Researcher: What surface does the binder cover on this micrococcal nuclease from Cyanobacteriota?

The target sequence is: MALPRHSFHLNVIKDGDTLIASGNNITESVRLYGIDCPELAQAPYGEAARQRIQKLLEPYDTIEVIEVDRDRHGRLVGEVWVEDGCINTQLLAEGHAVAYGRHLKGEFRDRYVQAEAIARKARLNFWQQPRPEMPWDYRQRHPH

The starting minibinder, 82 residues long, is: QVDEDLRRAAIANLGNPDLKNLSEKGFEDRLKSAQEIIKNNPDKGEGFVAAFVEVLKEAGSPQYKEAKKRLKKALKEAKAKQ

Modelled complex:
């Protein structure tokens, strides 16, 4: 059975892996499935990721979200697509996000791990650092 | 001849399987992405340009010549700032 697919207009990019979108009189907070971007405070990588997803999405009137899950706060957790490209794996392959393996299953895992490896092996963006601090480790050191 | 890691990065950056029919907007966005990669990854710039152009050319894209021209300009500008 195919996963639910939603068509939205983009409202705002909050950071590299979180956006607000709307359609059919519904507004959703969308979390990009399976990836974790550097926190905005992890300069310059967090802001670079936010700007990159904005650039990827802003040319399109609508974006497609394949719903994978909903978290306990009601956010739509999914894959974001424009025309012919998956934004989640594109951010991974460009080194703007890391694969968040705790939630990766099935075919998503292979695609996401391979996309991340592309950026890591080419040492792109976040991976230019010899020992980058993972976003989840950064968050543990800087709790809210 | 072309660095295989950078070729795979170029394929991922280009993404779309129908590269020969990429819209003007889709091409422009991907070109801008490639320019940012060149700027932000100076030691990879020359290899990335070669890989990006090769992937477009192999896919039959009529835009590969324009990509080569603009990415070489970006590479030259990135080197001038070193």
């Amino acid at each position: 059975m195919a996963l639910p697919r939603h068509s939205f207009h983009l409202n705002v990019i909050k950071d590299g892996d979180t956006l607000i979108a709307s359609g059919n009189n519904i507004t959703e907070s969308v979390r990009l499935y399976g990836i974790d971007c550097p926190e905005l405070a992890q300069a310059p990588y967090g802001e670079a990721a936010r700007q990159r997803i904005q650039k990827l999405l802003e040319p399109y009137d609508t974006i497609e979200v394949i719903e994978v899950d909903r978290d306990r706060h009601g956010r739509l957790v999914g894959e974001v697509w424009v025309e012919d490209g998956c934004i989640n794996t594109q951010l991974l392959a460009e080194g703007h996000a890391v694969a968040y393996g705790r939630h990766l299953k099935g075919e998503f895992r292979d695609r996401y791990v391979q996309a991340e490896a592309i950026a890591r092996k080419a040492r792109l963006n976040f991976w230019q650092q010899p020992r980058p601090e993972m976003p989840w480790d950064y968050r543990q050191r800087h709790p809210h | 001849q072309v660095d295989e890691d950078l070729r795979r990065a170029a394929i991922a950056n280009l993404g779309n399987p129908d590269l020969k029919n990429l819209s003007e907007k889709g091409f422009e966005d991907r070109l801008k992405s490639a320019q940012e990669i060149i700027k932000n990854n100076p030691d990879k710039g020359e290899g990335f340009v070669a890989a990006f152009v090769e992937v477009l050319k192999e896919a039959g894209s009529p835009q590969y010549k324009e990509a080569k021209k603009r990415l070489k300009k970006a590479l030259k500008e990135a080197k001038a700032k070193q």

Modeller: It covers a patch of helices and loops with both charged and nonpolar side chains. On the binder's first helix, Asp5 and Ala12 rest against target Lys121 and Ile118. On its second, Arg30 forms a salt bridge with target Asp84, and Ser33 hydrogen-bonds to target Arg52 and Glu94. Binder Asn40 and Asn41 meet the target around Leu124, Asn125 and Gln128. All structures and binding effects here are computed, not measured in a laboratory. Each step alters the best design so far, called the template.

Researcher: Binder Gly26, on the second helix, has no steady target contact. Does G26Q improve, impair or maintain predicted binding?

Modeller: It likely impairs it. The variant cannot be placed reliably on the target, so there are no contacts to explain why.

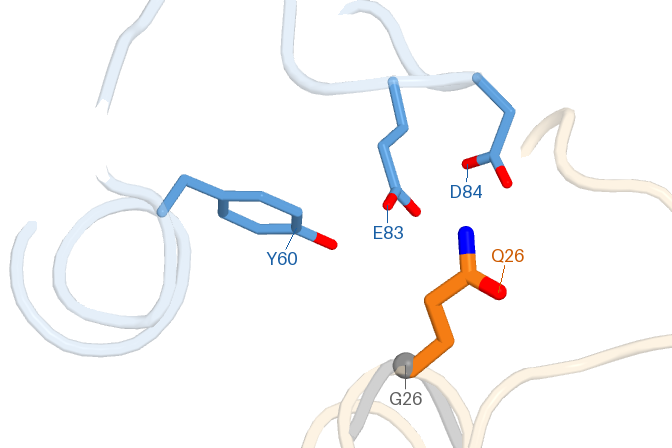
G26Q overlaid on the template's pose near target Tyr60, Glu83 and Asp84, with the old residue gray, the new one orange and target residues blue. Each close-up shows one of several predicted models, with close polar atoms joined by dashes; the discussion ignores those that don't recur across predictions.

Researcher: On that helix, Asp29 has no lasting contact and Ile37 grazes target Leu124. With D29S and I37W, would the complex be more or less stable?

Modeller: Less stable, by prediction, with no clear binding position. Tryptophan may be too bulky, but the two substitutions cannot be judged separately.

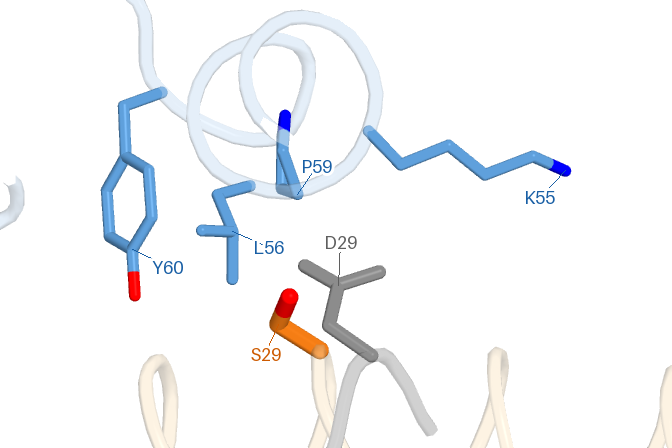
D29S beside target Lys55, Leu56, Pro59 and Tyr60.

Researcher: Binder Asp5 leans on target Lys121, and Lys25, on the second helix, brushes target Pro59. What is expected of D5T with K25R?

Modeller: Binding is likely impaired relative to the template, and the placement is uncertain. Losing an acid near target Lys121 could matter, though either substitution may be responsible.

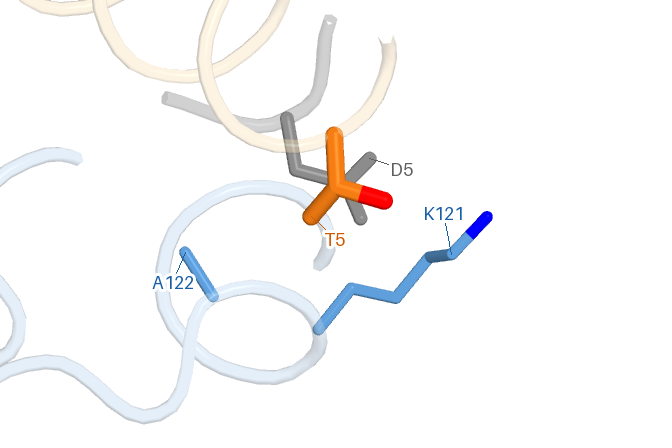
D5T beside target Lys121 and Ala122.

Researcher: Binder Arg30 pairs with target Asp84. Is R30H likely to reinforce the interaction?

Modeller: No, it is predicted to undermine it, and no dependable arrangement emerges. Histidine is shorter and mostly uncharged, so it is probably a poorer partner for that acid.

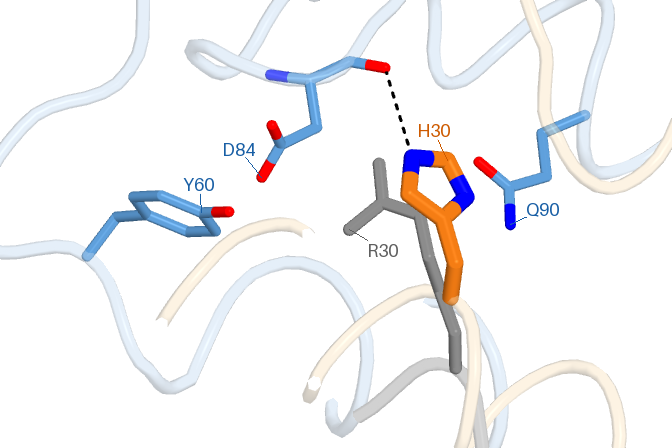
R30H near target Tyr60, Asp84 and Gln90.

Researcher: Leu6, on the binder's first helix, just reaches target Ala122. Up, down or flat: where does L6A send predicted binding?

Modeller: Down, with the binder's position unresolved. So light a contact hardly explains it, although leucine might also support the binder's own fold.

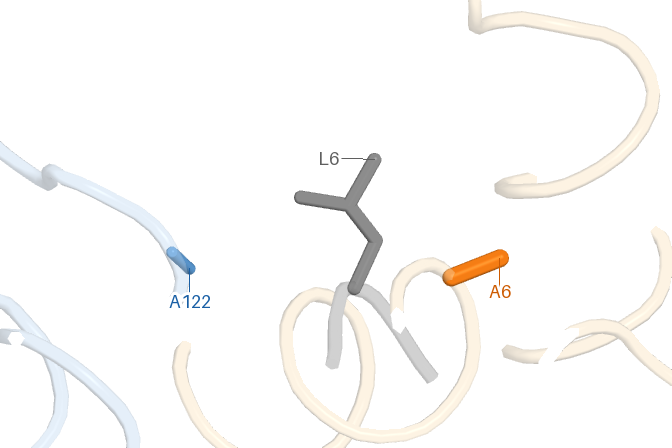
L6A beside target Ala122.

Researcher: Back to binder Ile37, at the edge of target Leu124. What is your estimate for I37T?

Modeller: It is expected to impair binding, and it gives no trustworthy pose. A smaller, more polar side chain may suit that leucine less well.

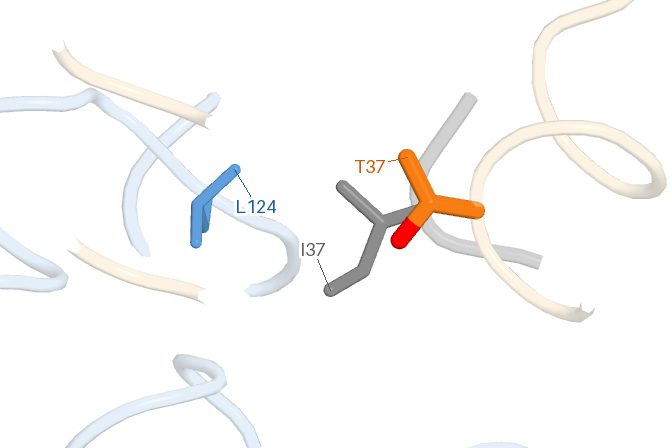
I37T beside target Leu124.

Researcher: If D5Y replaces the binder aspartate lying against target Lys121, is the complex more or less stable?

Modeller: The modelled complex is less stable, and its geometry is unclear. Tyrosine offers more surface but gives up a negative charge that plausibly complements the lysine.

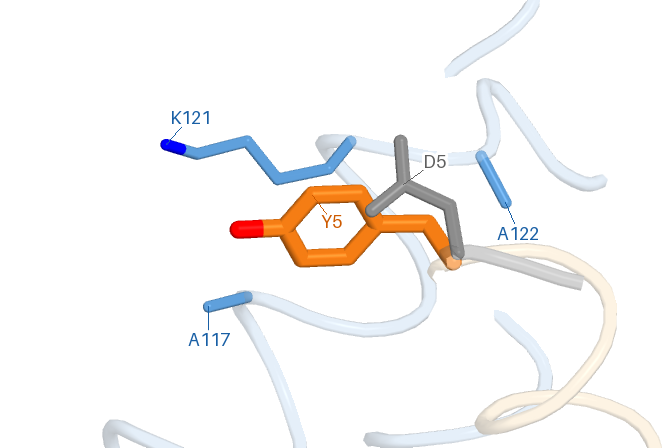
D5Y near target Ala117, Lys121 and Ala122.

Researcher: Binder Asp5 touches target Lys121, while binder Ser33 bonds to target Arg52 and Glu94. How does D5P with S33D compare with the template?

Modeller: Predicted binding is worse, with no settled pose. Proline could disturb the first helix, and the new aspartate could repel target Glu94, but neither effect is isolated.

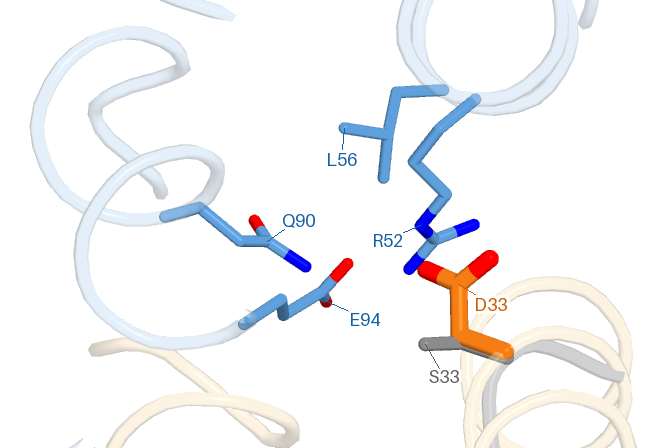
S33D overlaid on the template's pose near target Arg52, Leu56, Gln90 and Glu94.

Researcher: Ala9, on the binder's first helix, lightly meets target Ile118, Ala122 and Leu124. Would A9L reinforce the interaction?

Modeller: No, the prediction is a weaker interaction with no reliable fit. The surroundings are nonpolar, but there may be room only for a small side chain.

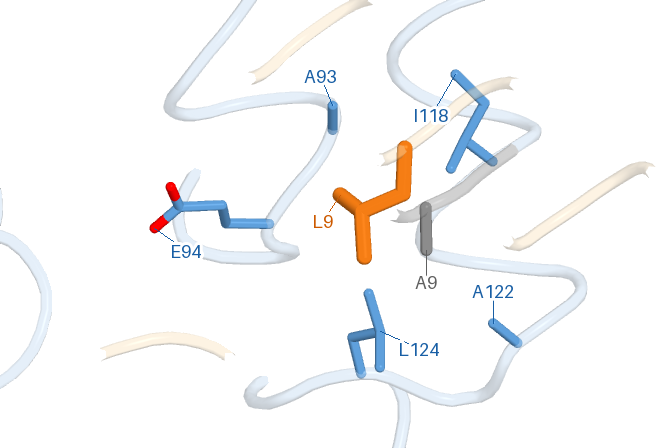
A9L among target Ala93, Glu94, Ile118, Ala122 and Leu124.

Researcher: D5I also replaces the binder aspartate next to target Lys121. Is computed binding up, down or flat?

Modeller: Down, again without a clear placement. Both tyrosine and isoleucine lose on their own here, which suggests that aspartate's charge or compact shape matters. The starting design is still the template.

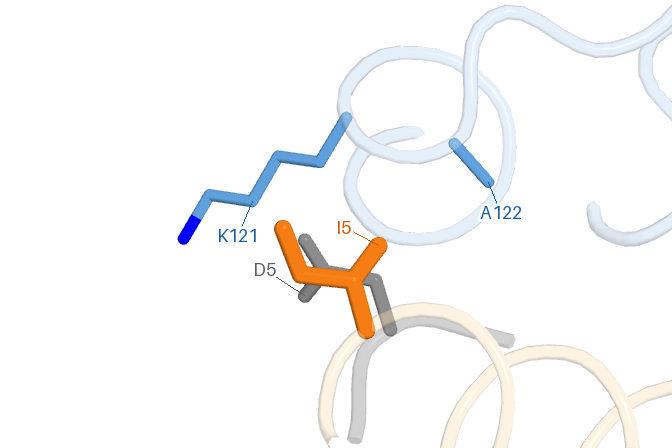
D5I beside target Lys121 and Ala122.

Researcher: Binder Asp29 has no steady partner on the target. Does D29R improve, impair or maintain binding?

Modeller: It is predicted to improve binding, and it enters the template. Arg29 lies against target Leu56 and Val82, hydrogen-bonds to Tyr60 and forms salt bridges with Glu83 and Asp84. Binder Ser23 gains a hydrogen bond to target Glu83, and binder Lys25 settles against target Tyr60. Removing an acid near other acids, while adding packing, probably helps.

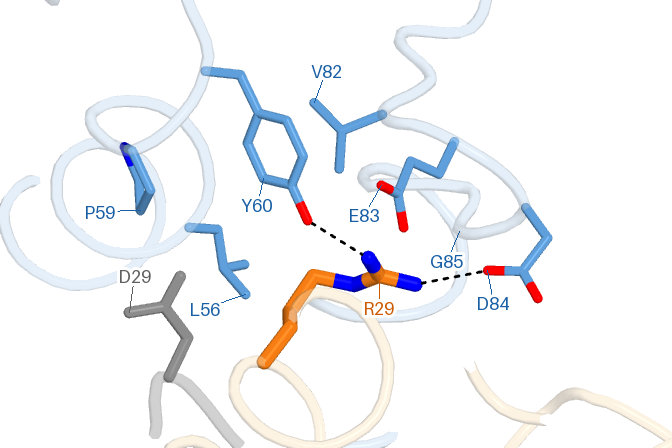
D29R among target Leu56, Pro59, Tyr60, Val82, Glu83 and Asp84.

Researcher: Binder Arg30 has its salt bridge to target Asp84. Would R30K make the complex more or less stable?

Modeller: Far more stable in the prediction, so it is carried forward. Lys30 rests against Asp84 without the salt bridge, and binder Glu36 and Ile37 gain contact with target Lys55 and Glu94, respectively. The recent contacts of binder Ser23 and Lys25 disappear, as does Arg29's with target Leu56. Lysine may let the helix sit better while keeping a positive charge, but the contacts do not explain so large a gain.

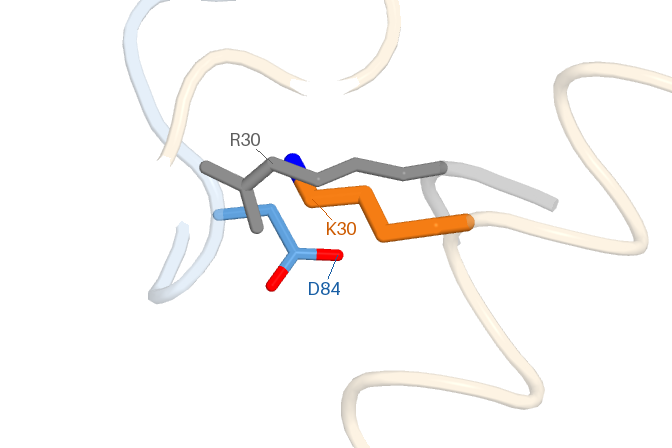
R30K beside target Asp84.

Researcher: Asn13, on the binder's first helix, skims target Gln90 and Glu94, and binder Gly26 still lacks a partner. What is expected of N13I with G26Q?

Modeller: Binding is likely improved, and both join the template. Ile13 keeps the same faint contacts, while Gln26 hydrogen-bonds to target Glu83. Binder Ile37 closes onto target Leu124, binder Ser33 loses its bond to target Glu94, and binder Glu36 leaves target Arg52 and Lys55. G26Q alone hurts the starting design, so either its effect depends on its neighbours or Ile13 outweighs it.

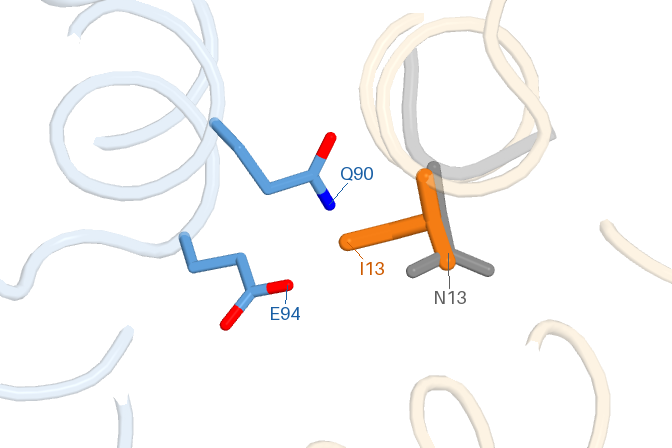
N13I beside target Gln90 and Glu94.

Researcher: Binder Arg29 now lies on target Pro59 and Tyr60, bonding to Tyr60, Glu83 and Asp84. Is R29I likely to reinforce the interaction?

Modeller: No, predicted binding stays about the same, and the template keeps arginine. Ile29 retains the packing without the polar bonds, and binder Gln26 loses its bond to target Glu83. Covering Pro59 and Tyr60 without a negative charge may therefore matter more than the salt bridges.

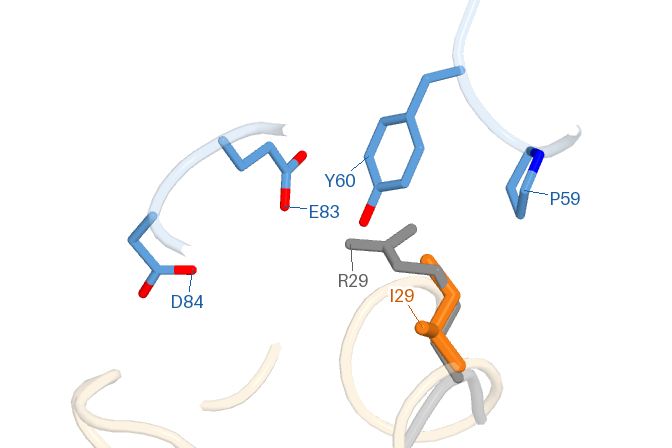
R29I near target Pro59, Tyr60, Glu83 and Asp84.

Researcher: Binder Ile13 only brushes target Gln90 and Glu94. Up, down or flat for I13H?

Modeller: Predicted binding is sharply down. His13 grazes the same residues plus target Arg52, while binder Gln26 and Ile37 lose their holds on target Glu83 and Leu124. Perhaps a polar ring fits poorly here and unsettles the wider interface.

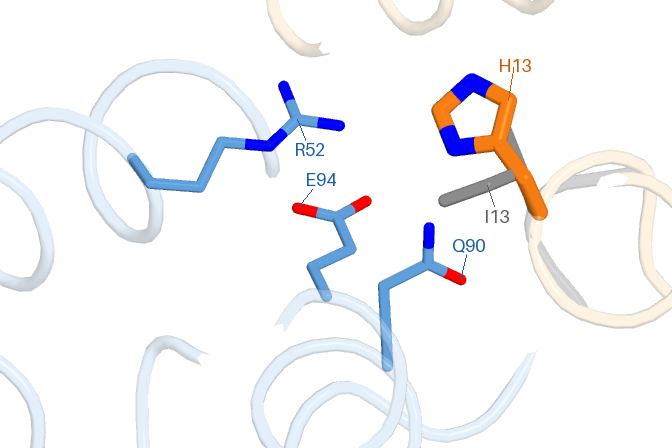
I13H near target Arg52, Gln90 and Glu94.

Researcher: Asn41, in a binder loop, rests on target Leu124 and hydrogen-bonds to Gln128 and the backbone of Asn125. What is your estimate for N41V?

Modeller: It is expected to impair binding greatly. Val41 makes no steady contact, the binder shifts, and its Gln26 loses the bond to target Glu83. Valine's side chain cannot hydrogen-bond, so an anchor is probably lost.

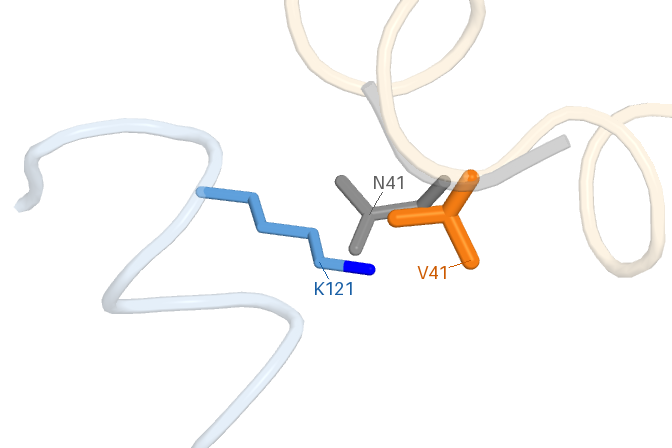
N41V with target Lys121, the old binder overlaid on the new pose.

Researcher: If N41L replaces that same asparagine, against target Leu124, Asn125 and Gln128, is the complex more or less stable?

Modeller: Much less stable as modelled, with no credible pose. Leucine is close to asparagine in size, which points to the amide's hydrogen bonds as the likely requirement.

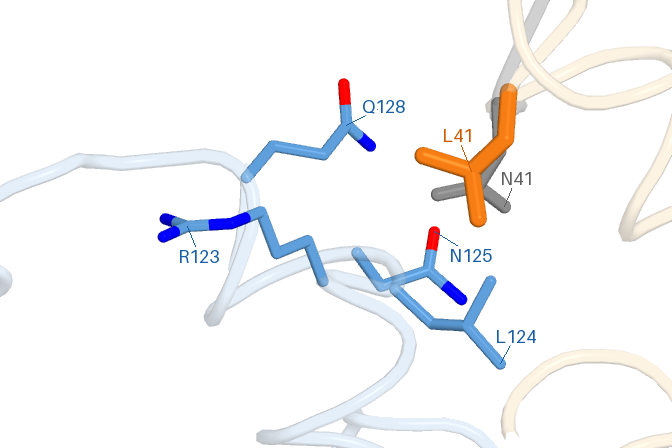
N41L overlaid on the template's pose near target Arg123, Leu124, Asn125 and Gln128.

Researcher: Binder Ala9 now lightly touches target Ile118 and Leu124. What outcome is expected for A9M?

Modeller: Binding is likely far worse than the template's, and the binder's position is undefined. Even flexible methionine loses, as leucine does, which supports the idea of a tight space.

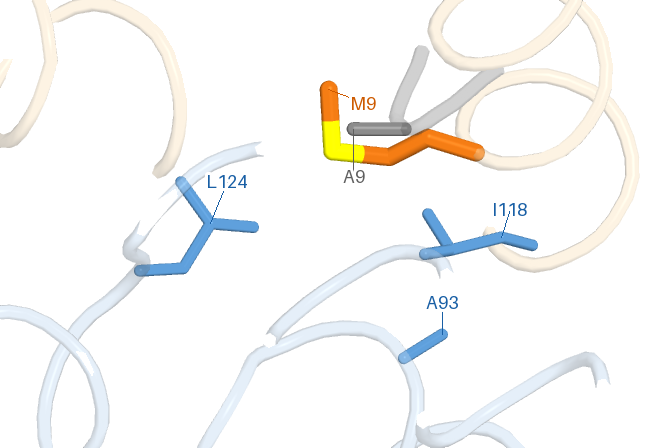
A9M among target Ala93, Ile118 and Leu124.

Researcher: Pro17, in a binder loop, makes no lasting target contact. Would P17L reinforce the interaction?

Modeller: Yes, it is predicted to, and it joins the template. Leu17 rests against target Asp84, and binder Lys30 gains a salt bridge to that residue. Leucine's reach, or a loop freed from proline, may help the charges pair.

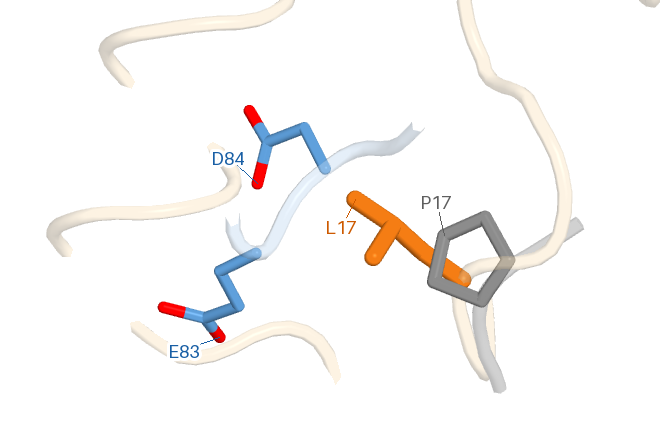
P17L beside target Glu83 and Asp84.

Researcher: Which design is best overall?

Modeller: The one carrying N13I, P17L, G26Q, D29R and R30K. It is predicted to bind far better than the start, and its interface is modelled with confidence.

Its sequence is: QVDEDLRRAAIAILGNLDLKNLSEKQFERKLKSAQEIIKNNPDKGEGFVAAFVEVLKEAGSPQYKEAKKRLKKALKEAKAKQ

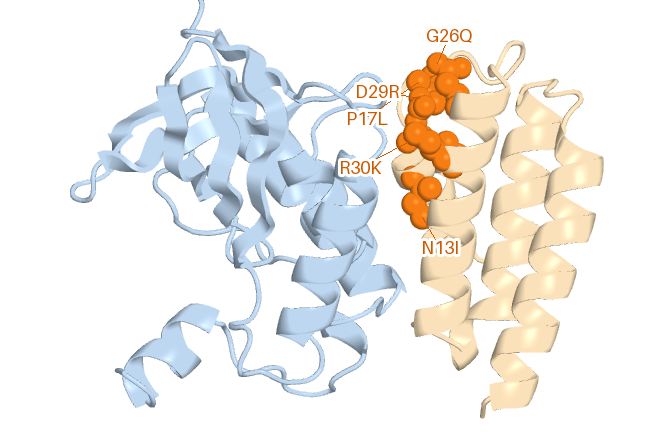
The final complex, with the target pale blue, the binder pale orange and side chains that differ from the start as orange spheres.

Researcher: What does this target want from a binder?

Modeller: Around target Glu83 and Asp84, the predictions favor lysine at binder position 30, over arginine or histidine, and leucine at 17. Position 29 does about equally well with arginine or isoleucine covering target Pro59 and Tyr60. Binder Ile13 and Gln26 are favored as a pair, with the glutamine bonding to target Glu83.

Elsewhere, they favor keeping binder Asn41 for its hydrogen bonds to target Asn125 and Gln128, Asp5 beside target Lys121, Leu6 near target Ala122, and nonpolar Ile37 against target Leu124. Binder Ala12, Ser33 and the Asn40 backbone complete the interface at target Ile118, Arg52 and Gln128, though none is varied alone. The predictions argue against aspartate at binder position 29 and threonine at 37, and most strongly against bulk at 9, histidine at 13 and a nonpolar side chain at 41.